The starting design was a nanobody directed at UPF0235 protein ENP96_06665, a bacterial protein, and it sat with CDR2 against a helix and CDR3 along a strand. Nothing was measured in a lab: every structure and every effect on binding here is a computer prediction.

Target sequence: MAPRVPQSRSETIRLAIRVQPGAAKNEVTGYHGDALKVRLRARAQEGAANDALLRFLAELFRLPRSAIEILHGHASRDKLIAIHTQDPERVLETLQRLLPESQPLRVAPAARPPKP

Starting nanobody: QVQLVESGGGLVQAGGSLRLSCTASGRTSSIALMAWFRQAPGKEREFLATVLWKSGRTYYMDSVKGRFTISRDKGKNTVYLQMDSLKPEDTAVYYCTANGYSQIGSPYWGQGTQVTVSS

Computed backbone of the complex, before any changes:
């Protein structure tokens, strides 16, 4: 008897993301404070930038678009993003591969990063 | 929901070694990764190393790469920091952290353990 695949438990990963629209390509470039910095080709208009971000993340993590949502910051460069997945370690490993080796994925942001 | 207790700190001479441990309790099934930080007197907290909980993959700051090794034992819910070739500049309070998947960047913190390296 093949086991019935149980209703899988989805995990939610929440990421702070700083968006830079108007870039030459979509990419994750490192940290801006405690947020992952994401450059987007889209124009700086809210709808275009938000749509491009969600598409980029969905492609990056090989998830359906509906698995990724903006929880906060729709009109801001500083966004809180939710990623719903049955394989959260794959999402974390993907993020780590995109960061420079000198900027590992951090578990704990500094309470307040120093200003330049 | 997750409690972290560090141990293994102490006084050691320069060139010596210490192994720190940090044991997690509570809702540990939600742990996504664990990490070590340190804070020397009058300095900002410094990230050192992280380990992804399921895979065991590790990442290090350049300042400690080759001298410090992070590892974990999933069965004991414990992360370790092996510190070799210790220098007086390594004197600090060492903190363990853990993050769940639902709030990457909102960590649980241990109380810290003092490491003092004498010349």
């Amino acid at each position: 008897m093949a086991p019935r695949v149980p209703q899988s438990r989805s995990e939610t990963i929440r990421l702070a993301i700083r968006v830079q629209p108007g870039a030459a390509k979509n990419e994750v470039t490192g940290y801006h404070g405690d947020a992952l910095k994401v450059r987007l080709r889209a124009r700086a208009q809210e709808g275009a930038a938000n749509d491009a971000l969600l598409r980029f993340l969905a492609e990056l993590f090989r998830l359906p678009r509906s698995a990724i949502e903006i929880l906060h910051g729709h009109a801001s460069r500083d966004k809180l993003i939710a990623i719903h997945t049955q394989d959260p370690e794959r999402v974390l490993e993907t993020l780590q591969r995109l960061l420079p080796e000198s900027q590992p994925l951090r578990v704990a942001p500094a309470a307040r990063p120093p200003k330049p | 929901q997750v409690q972290l207790v560090e141990s293994g700190g102490g006084l050691v001479q320069a060139g010596g070694s210490l192994r720190l441990s940090c044991t997690a309790s509570g809702r540990t099934s939600s742990i996504a990764l664990m990490a070590w930080f340190r804070q020397a007197p009058g300095k900002e907290r410094e990230f050192l190393a992280t380990v992804l909980w399921k895979s065991g993959r590790t990442y290090y700051m350049d300042s400690v790469k080759g001298r410090f090794t992070i590892s974990r034992d999933k069965g004991k819910n414990t992360v370790y920091l092996q510190m070799d070739s210790l220098k007086p500049e390594d004197t600090a309070v060492y903190y363990c952290t853990a993050n769940g998947y639902s709030q990457i960047g909102s960590p649980y913190w241990g109380q810290g353990t003092q490491v003092t390296v004498s010349s």

Numbering runs sequentially along each chain, without an antibody scheme. In CDR2, W53, K54 and S55 hydrogen-bonded to E89 of the target's helix. In CDR3, Y101 lay against target E11, I13, P88 and L92, while Y101 and S102 paired backbone to backbone with target R14 and T12. Binder L33 and N99 touched target V107, and F47, Y59 and M61 gathered around target P104. Each variant was compared with the parent, meaning the best design up to that point.

The predicted effect of S106F on binding was null. This CDR3 serine had no steady contact, and the phenylalanine only grazed target P109, although binder I104 settled against target R14. A large ring probably earns little when it has so little to cover.

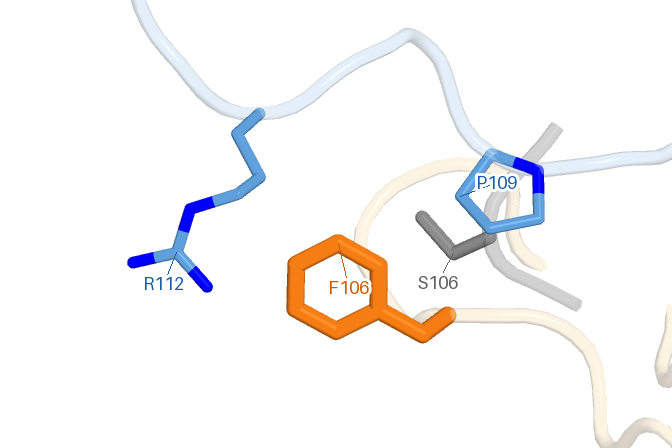
S106F beside target P109 and R112, with the old side chain gray, the new one orange and target residues blue. The close-ups each come from a single predicted structure, whose polar contacts are dashed; the text follows the consensus of the predictions, so the two can differ.

Here's the takeaway for S55N: predicted binding held steady. The CDR2 serine's hydrogen bonds to target E89 gave way to one from asparagine to E93, a turn further along the helix. With a few contacts gained and lost elsewhere, it looked like an even trade between two glutamates.

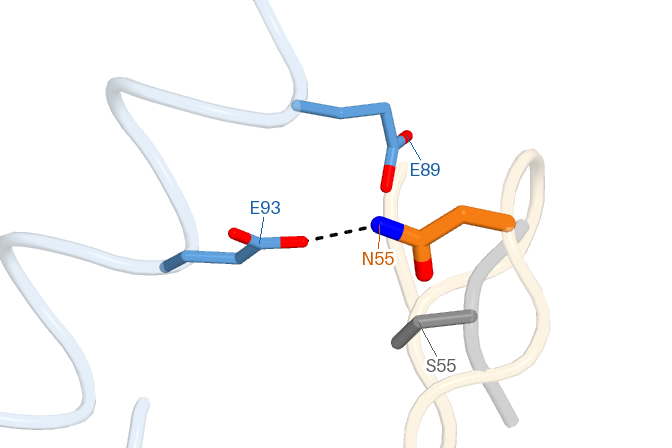
S55N with target E89 and E93.

Following L52K+S55M+I104V, the modelled complex was less stable, and the binder could not be placed reliably. In the parent, L52 had brushed target E89 and E93, and I104 had brushed R14. Methionine cannot replace the hydroxyl that S55 offered E89, but any of the three edits could have been responsible.

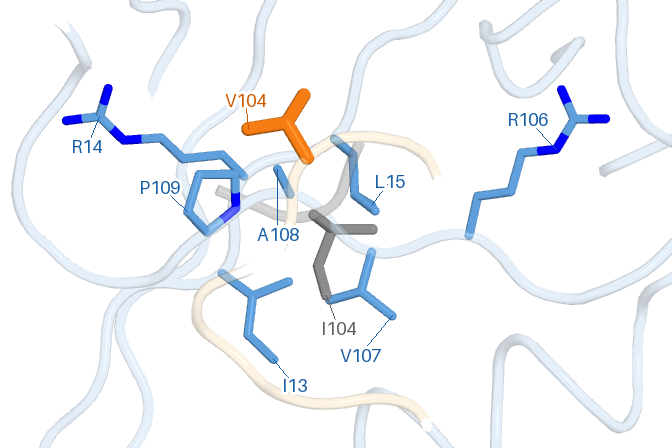
I104V among target I13, R14, L15 and V107.

For S102T, the computed effect on binding was neutral. The serine's backbone hydrogen bond with target T12 was replaced by threonine resting against that same residue, apparently a fair exchange.

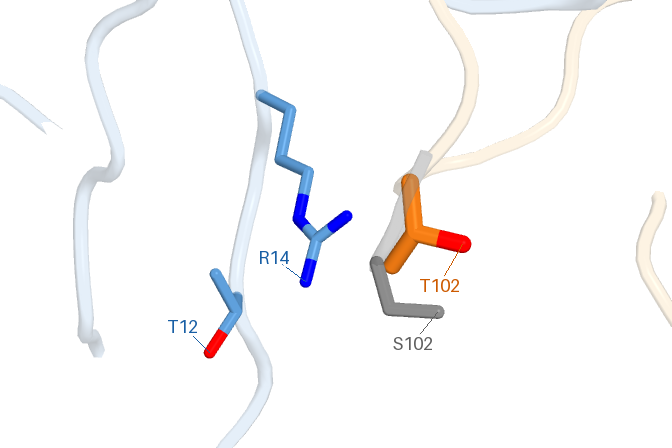
S102T with target T12 and R14.

The takeaway for Y101G was that predicted binding deteriorated, with no dependable pose. Glycine removed the ring that had covered target E11, I13, P88 and L92. It also loosens the backbone, which may have undermined the pairing with R14.

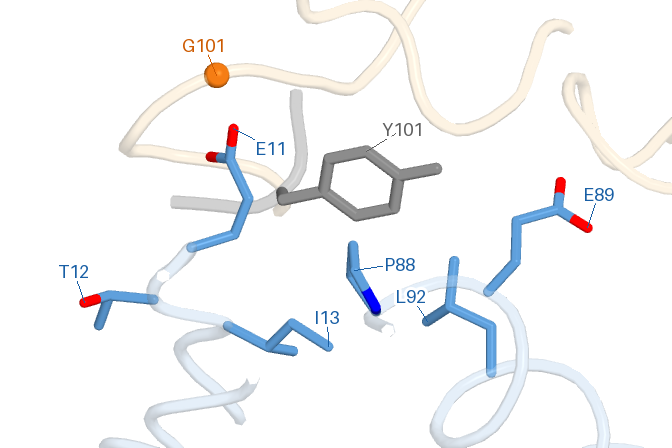
Y101G laid onto the parent's pose, near target E11, I13, P88 and L92.

With S55D+Y101L, the complex was predicted to be less stable, and its arrangement was uncertain. Aspartate put a negative charge where serine had bonded to target E89, and leucine replaced the broad ring between strand and helix. Both are plausible liabilities, and this variant could not separate them.

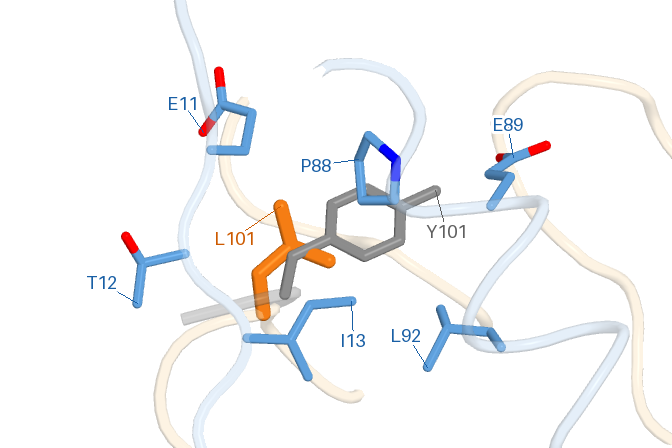
Y101L with target E11, I13, P88 and L92.

L33K+S55N+S102T had essentially no predicted effect on binding, although the pose shifted. In CDR1, residue 33 traded contact with target V107 for a hydrogen bond to Q96. N55 bonded to both E89 and E93, and T102 leaned on R14 instead of pairing with T12. Binder S106 also bonded to target D34. The new polar contacts brought no net gain, perhaps because such groups must first give up bonds to water.

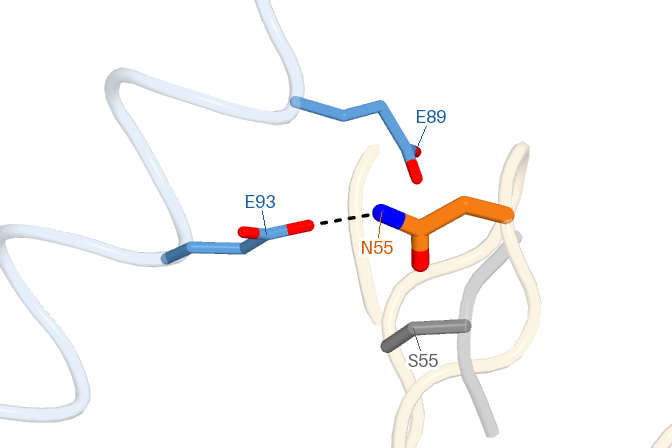
S55N with target E89 and E93.

For A35V+Y101V+Q103D, the upshot was weaker predicted binding and no trustworthy placement. Binder A35 had made no steady contact, and Q103 had only skimmed target R14. Valine is far too short to span the tyrosine's patch, so the result fit a need for a ring at 101, though the other edits may have contributed.

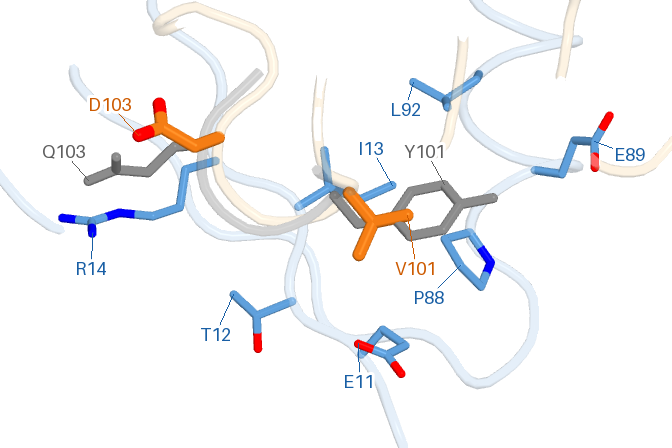
Y101V and Q103D near target I13, R14, P88 and L92.

After L33D+G105N, the modelled complex was less stable and had no well-defined pose. Aspartate put a charge where leucine had met the hydrophobic target V107, and asparagine added a polar side chain where the CDR3 glycine had just reached target P109. Either could have been costly.

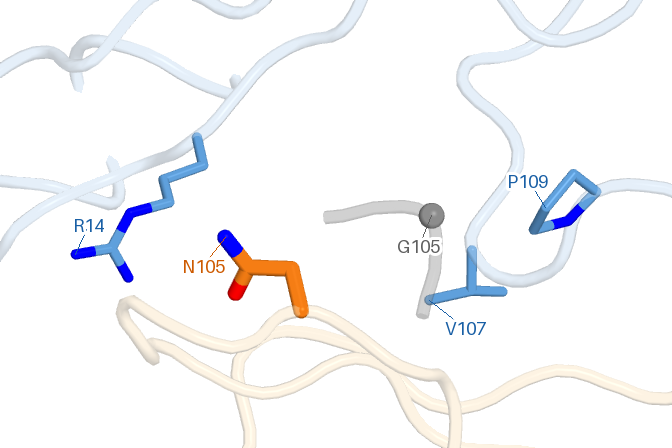
G105N laid onto the parent's pose, near target R14, V107 and P109.

The predicted effect of K54L on binding was favorable. Leucine kept the lysine's backbone hydrogen bond and packing with target E89, while binder S29 in CDR1 gained a backbone hydrogen bond to target R9. Removing a positive charge may have made it easier for that arginine to approach. This variant became the parent.

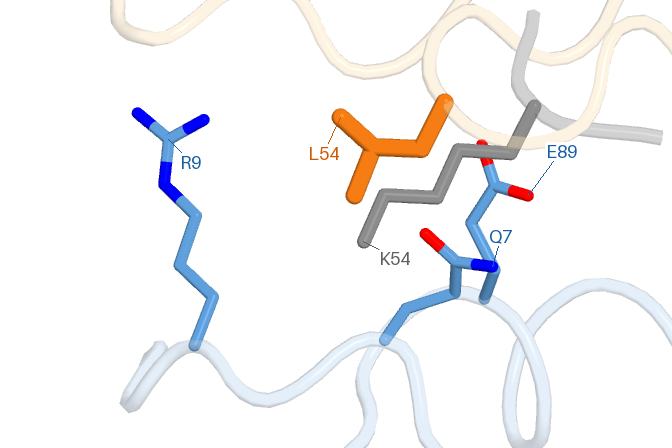
K54L with target Q7, R9 and E89.

Here's the takeaway for L52F+Q103F+P107A: predicted binding improved. Q103 had lacked a steady contact, whereas F103 paired its backbone with target R14 and nestled against target L15, L92 and L105. F52 stayed on L92 and E93 of the helix, and binder residue 107 moved from target P109 to V107. Binder I104 also reached target A16 and L80. More buried hydrophobic surface is a reasonable explanation, but no single edit could be credited. All three were carried forward.

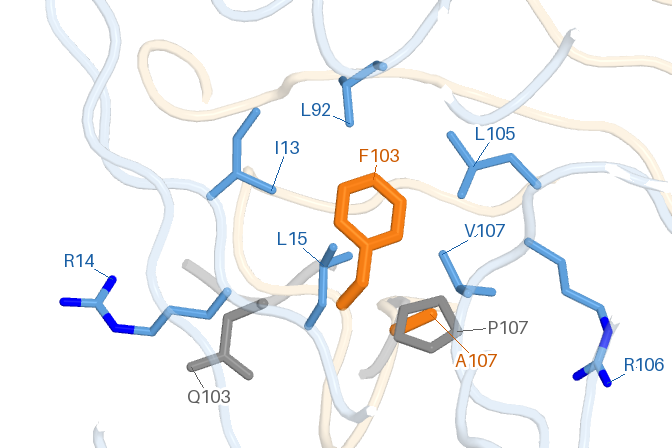
Q103F and P107A near target R14, L15, L92 and V107, with the old binder laid onto the new pose.

Following Y101F, the computed complex was less stable. Phenylalanine kept the tyrosine's packing and its backbone bond with target R14, and even added a contact with R9. The only chemical loss was a hydroxyl, and the contacts did not explain the drop.

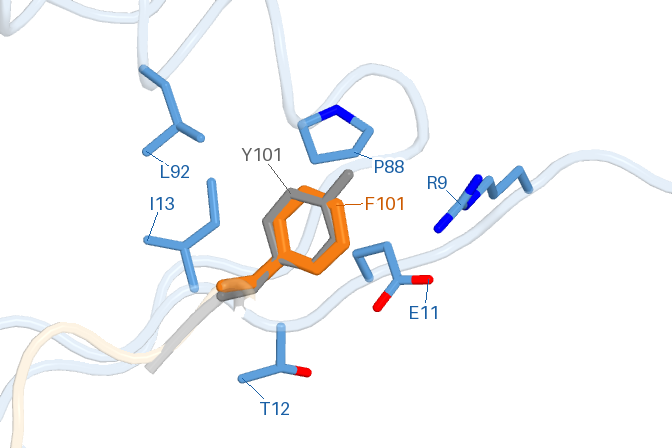
Y101F with target R9, E11, I13, P88 and L92.

L54F+S102N+F103Y had a strongly unfavorable predicted effect on binding, leaving the pose unresolved. In the parent, L54 lay against target R9 and E89, S102 against R14, and F103 among three target leucines. A hydroxyl could be expensive to bury among those leucines, but crowding at 54 or the change at 102 could also have mattered.

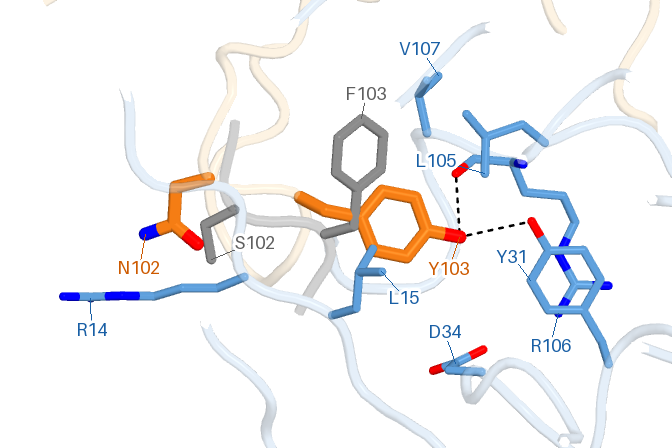
F103Y and S102N near target R14, L15, Y31 and L105.

The takeaway for F103P was that predicted binding deteriorated sharply. Proline still touched target R14 and L15 but no longer reached target L92 or L105. The backbone bonds to R14 from both residue 103 and Y101 disappeared. Proline has no amide hydrogen and fits poorly into paired strands, so it probably cost the pairing as well as the ring's packing.

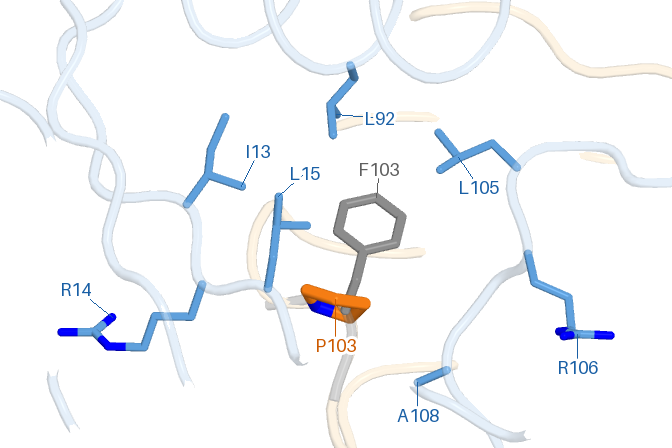
F103P with target R14, L15, L92 and L105.

With I104V, the modelled complex was about equally stable. The shorter side chain kept target L15 and A16 but let go of R14 and L80, suggesting that those outer contacts mattered little in this pose. The parent kept its isoleucine.

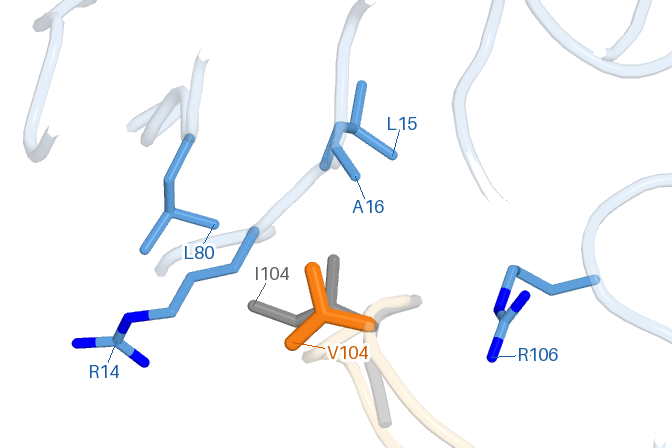
I104V with target R14, L15, A16 and L80.

For Y101F+G105L, the predicted effect on binding was favorable. The glycine had hardly touched target A108, but in a shifted pose the leucine sat among the target's L15, Y31, D34, A35, L36 and L105. F101 kept most of the tyrosine's contacts, apart from L92. Since Y101F alone had set back the same parent, the gain pointed to G105L, probably through filling that largely hydrophobic pocket. Both edits went into the new parent.

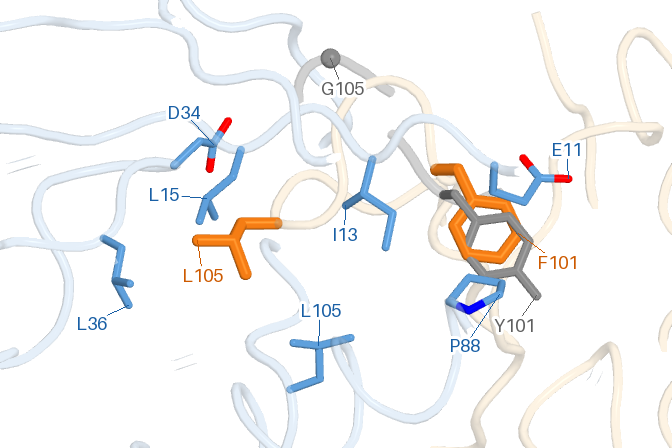
Y101F and G105L with target I13, L15, D34, L36, P88 and L105.

Here's the takeaway for G100L: binding was predicted to improve. Neither glycine nor leucine at this CDR3 position had a steady target contact, but neighboring F101 regained target L92. The effect was presumably indirect, perhaps because a less flexible backbone held the ring in place. The edit was kept.

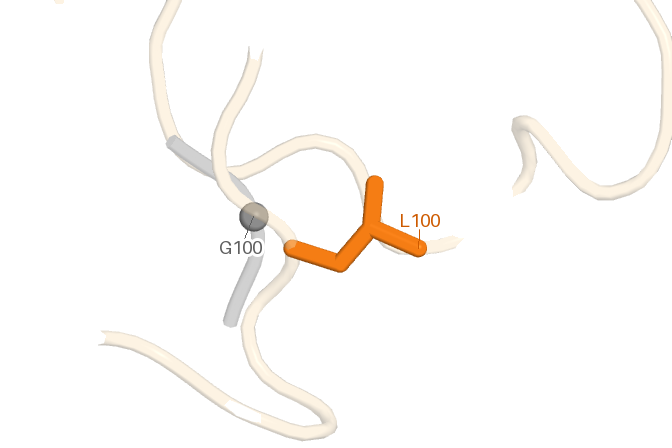
G100L, with no target residue close enough to be drawn.

Following R57L+N99S, the predicted complex was less stable. In CDR2, R57 had formed a salt bridge with target E93, which leucine could only rest against. Residue 99 grazed target V107 both before and after. The lost charge pair is the more obvious suspect, although it was not tested alone.

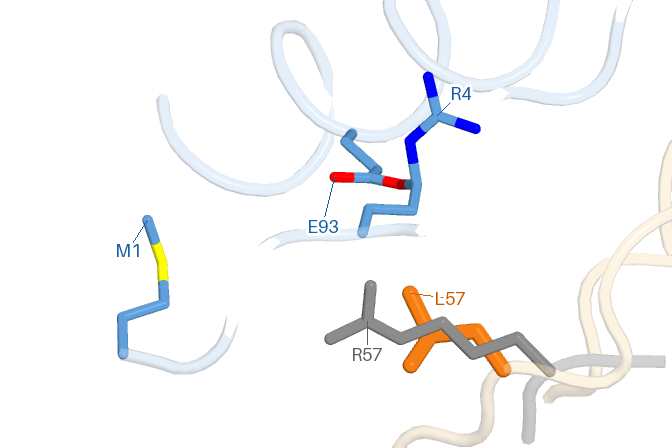
R57L with target M1, R4 and E93.

The computed effect of F101S on binding was strongly unfavorable. Serine preserved the backbone bond with target R14 but lost the packing against E11, I13, P88 and L92. The pose shifted, and binder L54 came away from target R9. Backbone pairing alone was apparently not enough at this position.

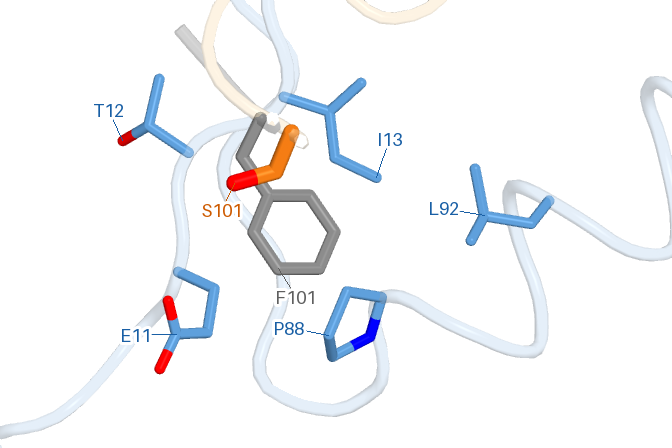
F101S with target E11, I13, P88 and L92.

The best design overall was therefore the G100L variant, carrying L52F+K54L+G100L+Y101F+Q103F+G105L+P107A. Its predicted binding was far better than that of the starting design, and its interface was modelled with confidence.

Final nanobody: QVQLVESGGGLVQAGGSLRLSCTASGRTSSIALMAWFRQAPGKEREFLATVFWLSGRTYYMDSVKGRFTISRDKGKNTVYLQMDSLKPEDTAVYYCTANLFSFILSAYWGQGTQVTVSS

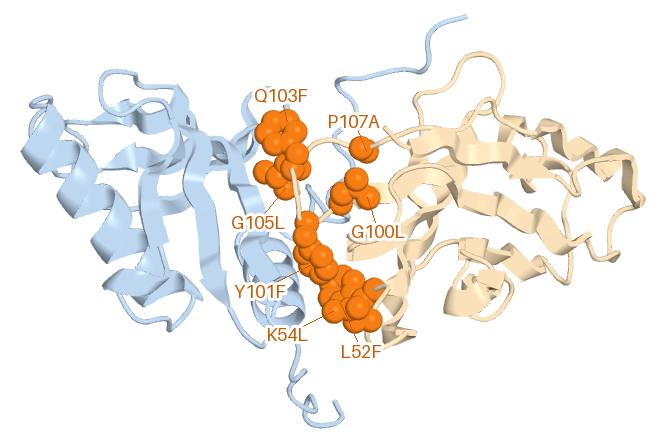
The final complex, with the target pale blue, the binder pale orange and side chains that differ from the start as orange spheres.

Taken together, the predictions favored a CDR3 that paired with the target's strand at R14 and buried hydrophobic side chains around it. Binder position 101 wanted an aromatic ring over target I13, P88 and L92, with tyrosine ahead of phenylalanine in the one direct comparison. Leucine suited binder position 105, in the pocket formed by target L15, Y31, A35, L36 and L105. Between them, F103 ended up on target A16 and L80, and I104 on I13, L15 and L92, with I104 now sharing the backbone pairing to R14. Leucine was also preferred to glycine at 100, despite making no steady contact.

On the helix, the predictions favored CDR2 hydrogen bonds to target E89 from the backbone of residues 53 to 55, with serine or asparagine at 55 and leucine over lysine at 54, beside target R9. F52 against L92 and the R57 salt bridge to E93 completed that side, although neither was tested in isolation.

The clearest things to avoid were small side chains at binder position 101 and proline at 103. Aspartate at 33 or 55, tyrosine at 103 and loss of the arginine at 57 were also suspect, but they appeared only alongside other edits.